# Side-chain changes in a minibinder against a Francisella tularensis integrase

The binder covered a largely helical surface of a site-specific integrase from Francisella tularensis, where aromatic and aliphatic side chains lay among charged ones. All structures and outcomes described here were computed, and none was measured.

Target sequence: GLSQNTISSYRTDLKFLQHYFAKTDLISLDFEQLYAFISYRSKIGYSSHSNARMISTLRKFYAWLISTGQTNHNPTAKLT

Starting 80-residue minibinder: MSLAEAVDLFVEFLRELLPAYQAGDEEAIRAVFREFLVRAMEEYLRALGLGGEEYDPEDLRRDAERAERFARALTGEDPQ

Modelled complex:
Amino acid sequence: GLSQNTISSYRTDLKFLQHYFAKTDLISLDFEQLYAFISYRSKIGYSSHSNARMISTLRKFYAWLISTGQTNHNPTAKLT
Amino acid sequence: MSLAEAVDLFVEFLRELLPAYQAGDEEAIRAVFREFLVRAMEEYLRALGLGGEEYDPEDLRRDAERAERFARALTGEDPQ
């Protein structure tokens, strides 16, 4: 369920994403860029468990973006 | 909208959603979603150069229905 701890985790994960893609428009992010982002995290030492959490966060973020009309594509669908 | 703006808006949305979610107050949950859908739509129209156009009542109803589906998915899919 949603909690203060869950929100803090989402913020932490999404700030990492924002920092990595600092000058990228939201609409232009695609699967290949997100795949490269997850691969980058693996290269610098993040565990598979940490990356699974990141992917879960990304899926919720994009579900919200779609529900609010900010995009009509979900680049997270194929991430594993 | 930039990735940074979208991340900040999503985190703000979650922070506003939390008390309604914890209370189990579905009407309050829908109200938070509606507030943020309107804010997101205004920014979307501004980015397209359509800022200041009247918000169509049918679009508002459709957005509210989408918000309700997302709220149910978020609360039902995140049993943490």

The binder's first helix rested against target L14, F61 and W64 and reached the target's N-terminus. Each round altered the current lead, and substitutions were carried forward only when the variant replaced it.

## The first helix and the loop beside target T68

Round 1 combined D8S, F10I and L37Q, and modelling suggested far looser binding than for the starting design. In the first helix, D8 had formed a salt bridge with target K15, and F10 had nestled among target L14, F61 and W64; loop residue L37 had met target T68. The variant could not be placed reliably, leaving the cause unresolved.

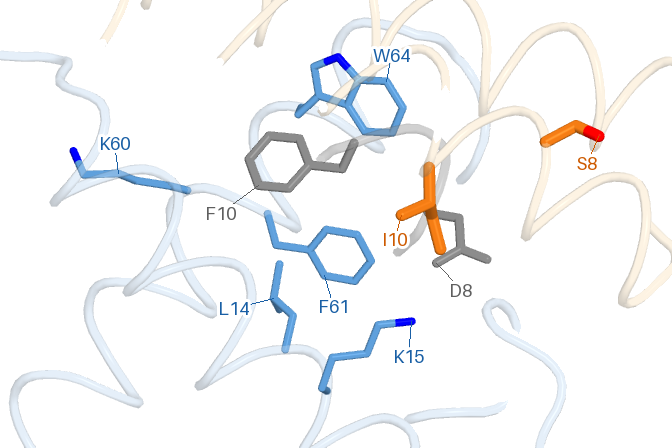
F10I and D8S overlaid on the earlier pose, with old side chains gray, new ones orange, and target L14, K15, F61 and W64 blue. Here and below, any dashes link polar atoms that lie close in one sampled model; the description keeps to bonds found in a majority of the models.

In round 2, L3D, F10S and L18I were together predicted to be strongly affinity-reducing. All three original residues had packed against the target from the first helix, L3 reaching target L17, Q18, L29 and F61. No dependable pose emerged. Polar replacements plausibly suited this hydrophobic surface poorly, although none was tested alone.

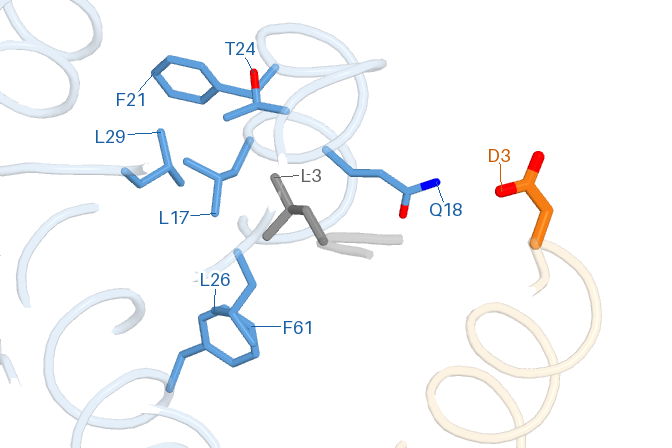
L3D overlaid on the earlier pose, near target L17, Q18, L29 and F61.

With L18E and Y44M in round 3, binding was likely to be much poorer. L18 had covered target L2, S3, Q4 and I7, whereas Y44, in the third helix, had only grazed target G69 and Q70. Placing a charge at a packed position may have been costly, but the variant's pose was too uncertain to tell.

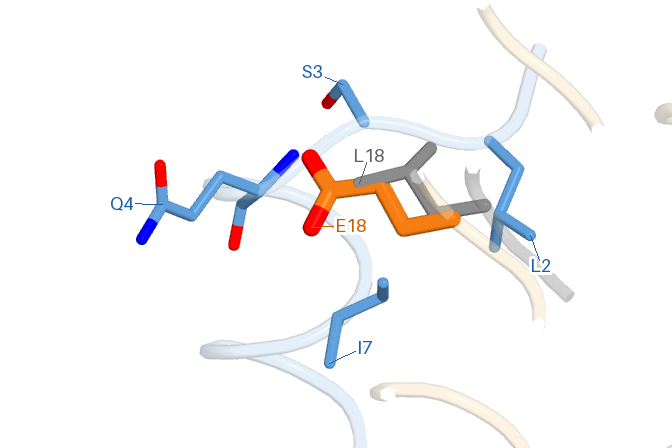
L18E beside target L2, S3, Q4 and I7.

The modelled complex in round 4 suggested that L37R tightened binding, and this variant became the current lead. Leucine had rested on target T68, while arginine only brushed target S67 and T68. The binder shifted: V38 settled against target W64 and T68, R39 formed a backbone-to-backbone hydrogen bond with target S67, and F70 left target A63 and W64. The benefit probably came from this reseating more than from arginine's own contacts.

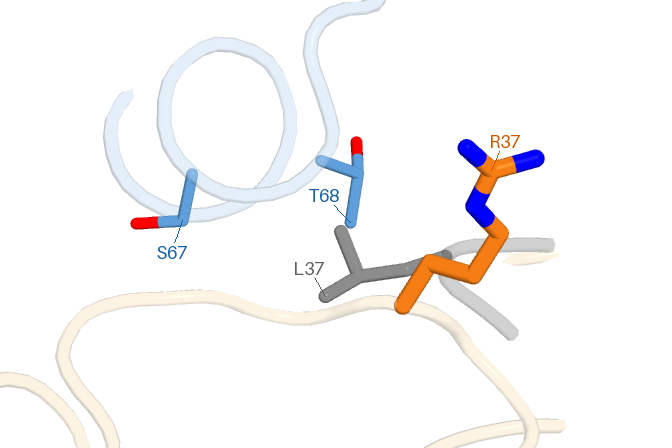
L37R beside target S67 and T68.

## The third and fourth helices and their connecting loop

Round 5 paired L50Y with D59E, a combination predicted to enhance affinity, and both were retained. In the loop, Y50 gained a backbone hydrogen bond to target K60 where leucine had lacked a stable partner. In the fourth helix, D59 had scarcely reached target H49 and R53; E59 hydrogen-bonded to the former and made a salt bridge with the latter. Glutamate's extra length plausibly helped, though the two effects were not separated.

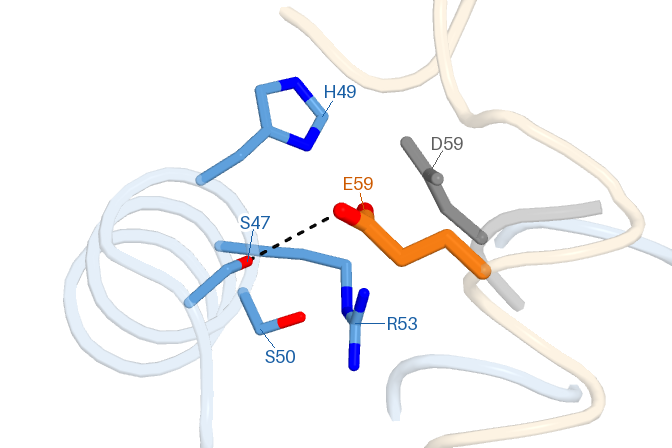
D59E among target S47, H49, S50 and R53.

With L48K in round 6, much poorer binding was expected. This third-helix leucine had lightly touched target G1, L2 and K60, and lysine found no lasting contact. The binder moved and lost the V38 and R39 contacts, suggesting that leucine had supported the pose indirectly.

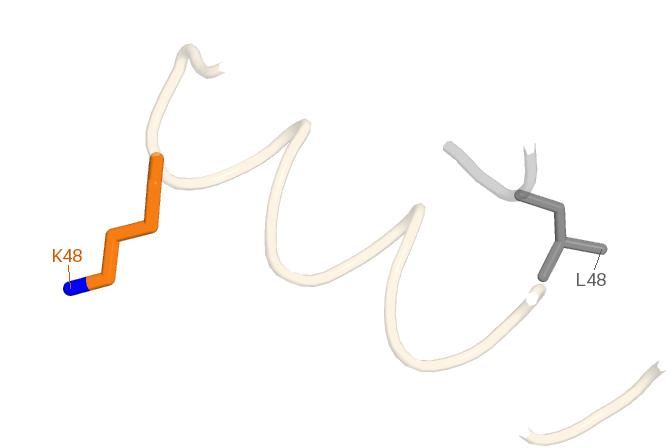
L48K, with the old binder overlaid on the new pose.

Modelling in round 7 suggested that G52E loosened binding. The loop glycine had skimmed target T6, whereas glutamate had no steady partner, and a shift again removed the V38 and R39 contacts. Glycine may have allowed a loop shape less accessible to glutamate.

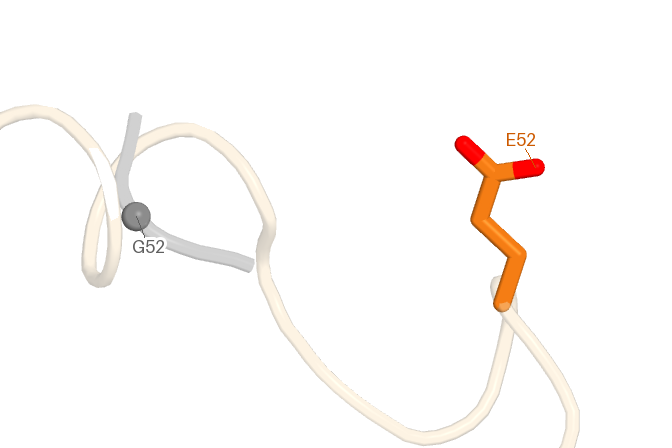
G52E, with the previous binder superimposed on the new pose.

In round 8, Y44Q was predicted to reduce affinity. In the current lead, Y44 lay against target A63 and W64 and hydrogen-bonded to the backbone of target K60. Glutamine instead bonded to the backbone of target G69 and Q70, in a shifted pose lacking the V38 and R39 contacts. These polar bonds apparently could not replace the ring's packing.

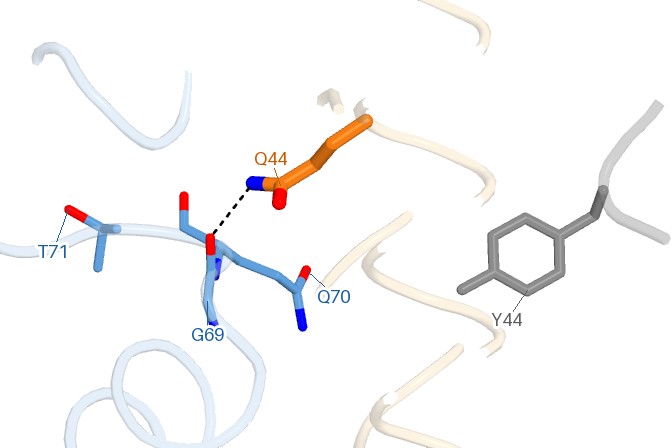
Y44Q near target G69, Q70 and T71, with the old binder overlaid on the new pose.

With Y55F and A67L in round 9, binding was likely to be poorer. Loop residue Y55 had leaned on target T6, S9 and R53, and fourth-helix A67 had grazed target T12, F16 and Y46. Neither replacement held a contact, and the loop lost backbone hydrogen bonds to target G1 and K60. Either the missing hydroxyl or the added bulk could have been responsible.

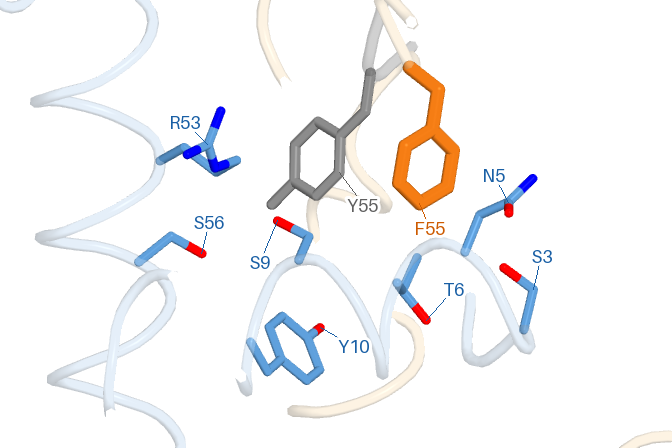
Y55F near target T6, S9 and R53.

The round 10 model suggested that A47V, Y50E and L74V together tightened binding, and all three entered the current lead. In the third helix, V47 packed against target K60, which alanine had hardly reached. E50 kept the backbone bond to that lysine, while fourth-helix V74 largely withdrew from target H19. Fuller packing and a negative charge near the lysine may have helped, but no substitution could be credited alone.

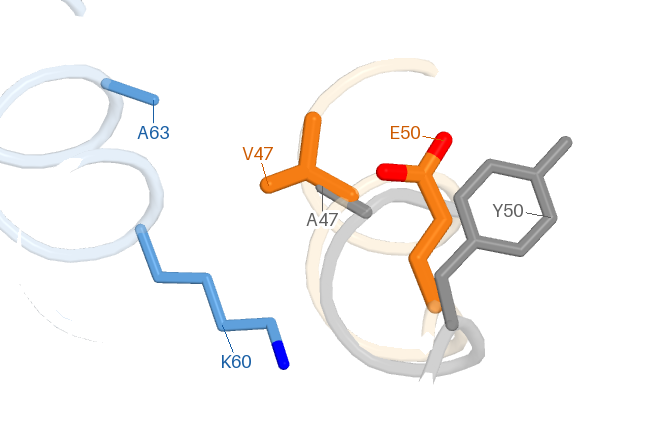
A47V and Y50E beside target K60 and A63.

## Target W64 and the flanking surfaces

In round 11, L9I was predicted to be roughly affinity-neutral and was not retained. Both side chains met target W64 from the first helix, consistent with their similar size and hydrophobicity.

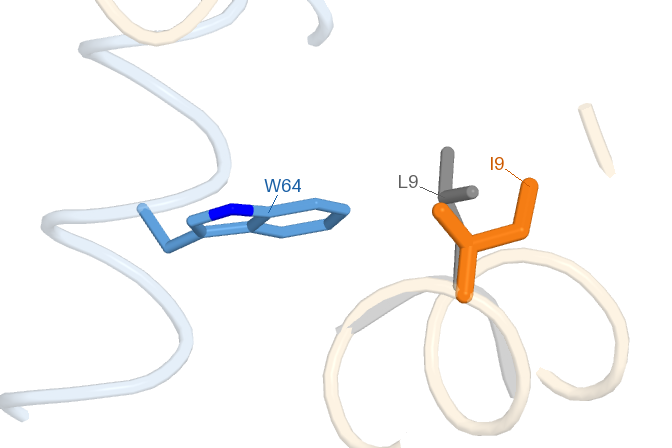
L9I beside target W64.

With L9Q, Q22G and E53K in round 12, far poorer binding was expected. Q9 barely reached target W64, while positions 22 and 53 lost faint contacts with target S3 and G1, respectively. The pose shifted, and V38 left target W64 and T68. Reduced hydrophobic cover of the tryptophan was one possible cause.

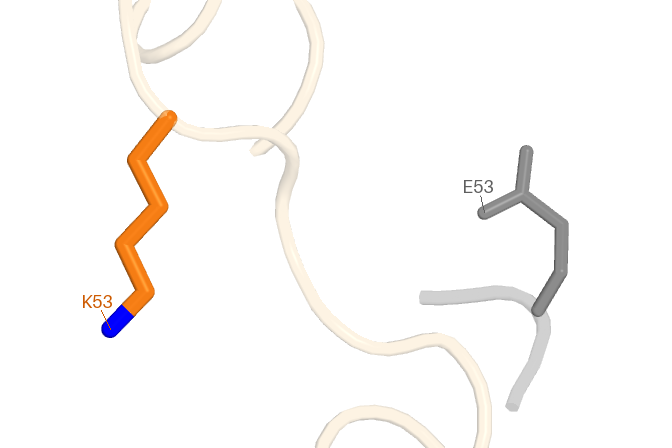
E53K, with the old binder overlaid on the new pose.

Modelling in round 13 suggested that A4N, L60V and A64G loosened binding. N4 still met target Q18, V60 added target T12 to its existing partners, and position 64 remained marginal. These local contacts explained little, although D8 lost its salt bridge with target K15 and glycine may have destabilized the fourth helix.

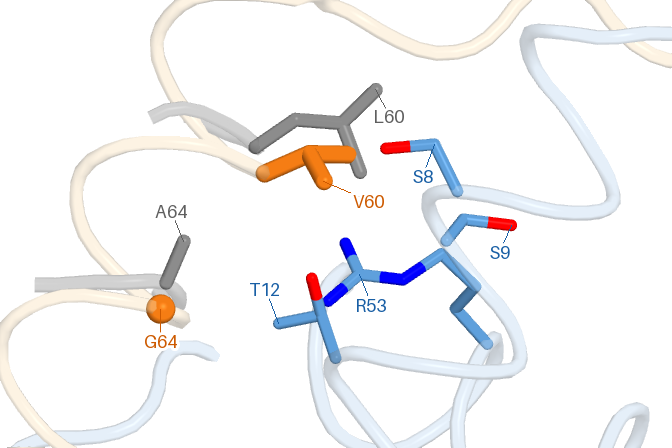
L60V and A64G near target S9, T12 and R53.

In round 14, F13Y was predicted to reduce affinity sharply. Either ring rested on target W64 from the first helix, but with tyrosine the binder shifted and lost the V38 and R39 contacts. The added hydroxyl was perhaps difficult to accommodate in the current lead's pose.

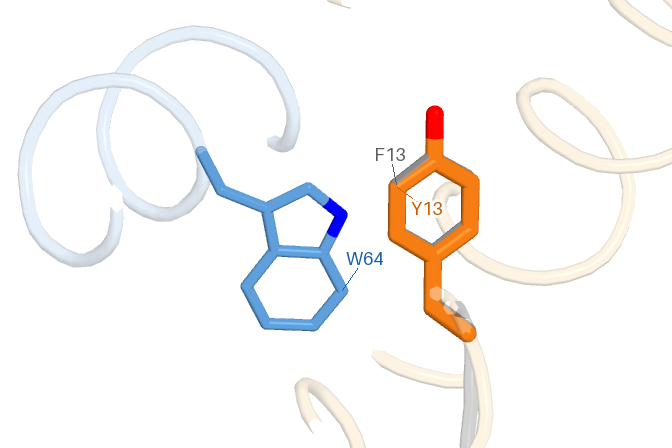
F13Y beside target W64.

## Around target R53, K60 and the N-terminus

With D63E in round 15, binding was likely to be poorer. Glutamate preserved this fourth-helix position's packing with target Y46, hydrogen bond to target S50 and salt bridge with target R53. However, it also approached target D13, suggesting charge repulsion, and binder E59 lost contacts with target S47 and H49.

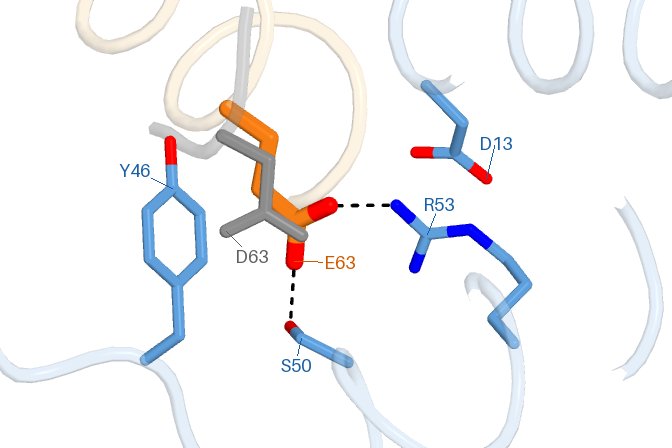
D63E among target D13, Y46, S50 and R53.

The round 16 model suggested that V47W loosened binding. Tryptophan lay against target R59 and A63 instead of target K60. The large ring seemingly fitted less well than valine beside the lysine.

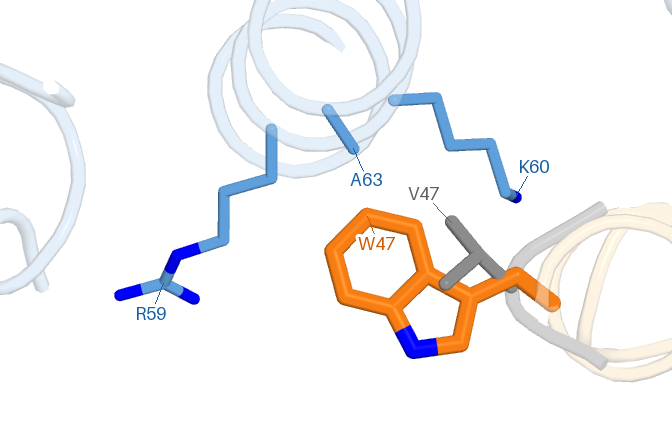
V47W near target R59, K60 and A63.

In round 17, Y21M with E53D was predicted to leave affinity about unchanged, and neither was kept. First-helix packing on target L2 dwindled to a light touch, and loop position 53 lost its faint contact with target G1. Both contacts therefore appeared peripheral.

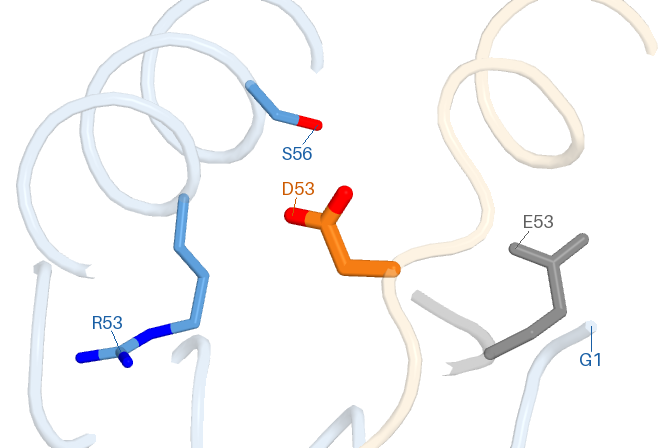
E53D near target G1, R53 and S56.

With D63S in round 18, poorer binding was expected. Serine hydrogen-bonded to target R53 but gave up the salt bridge and the contacts with target Y46 and S50. Taken with D63E, this implied that the site favored both aspartate's charge and its short reach.

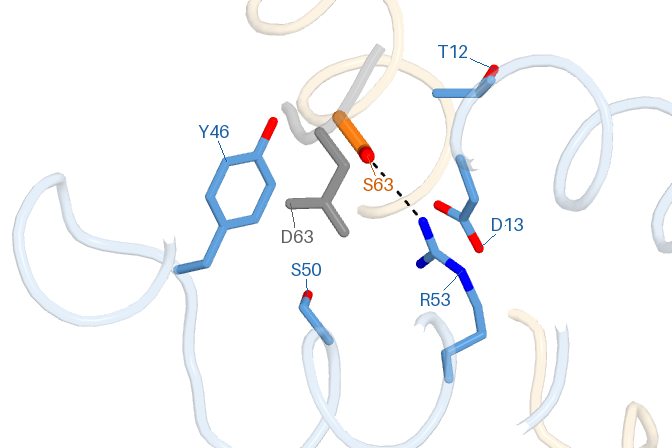
D63S among target D13, Y46, S50 and R53.

## The interface as a whole

The best design came from round 10 and was predicted to bind far better than the start. It carried L37R, A47V, L50E (by way of tyrosine), D59E and L74V.

Final sequence: MSLAEAVDLFVEFLRELLPAYQAGDEEAIRAVFREFRVRAMEEYLRVLGEGGEEYDPEELRRDAERAERFARAVTGEDPQ

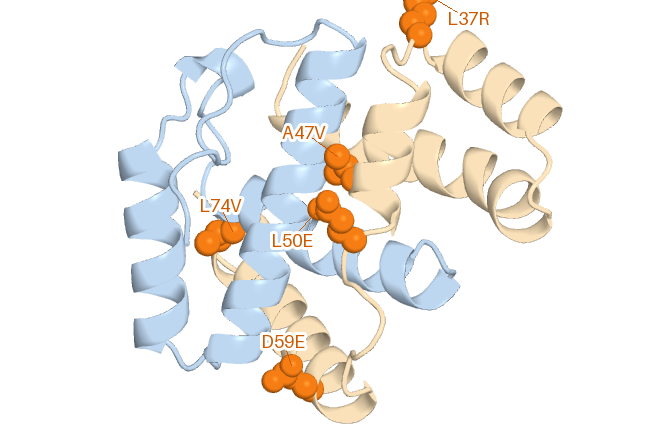
The final complex, with the target pale blue, the binder pale orange and side chains differing from the start as orange spheres.

The predictions favored a hydrophobic first helix, with binder L3, L9, F10 and F13 covering the patch around target F61 and W64, and binder L18 near the target's N-terminus. They also favored the pose that accompanied R37, with V38 and aromatic Y44 against target W64 and the R39 backbone bonded to target S67. Compact V47 suited target K60, while acidic E59 and D63 suited the polar patch around target H49, S50 and R53.

The models disfavored a hydroxyl on F13, glutamine at 44, tryptophan at 47, and a longer or uncharged residue at 63. Polar replacements on the first helix's hydrophobic face also fared badly, though only tested in combination. Charges replacing L48 or G52 weakened predicted binding as well, suggesting that even residues with little direct contact helped hold the interface in place.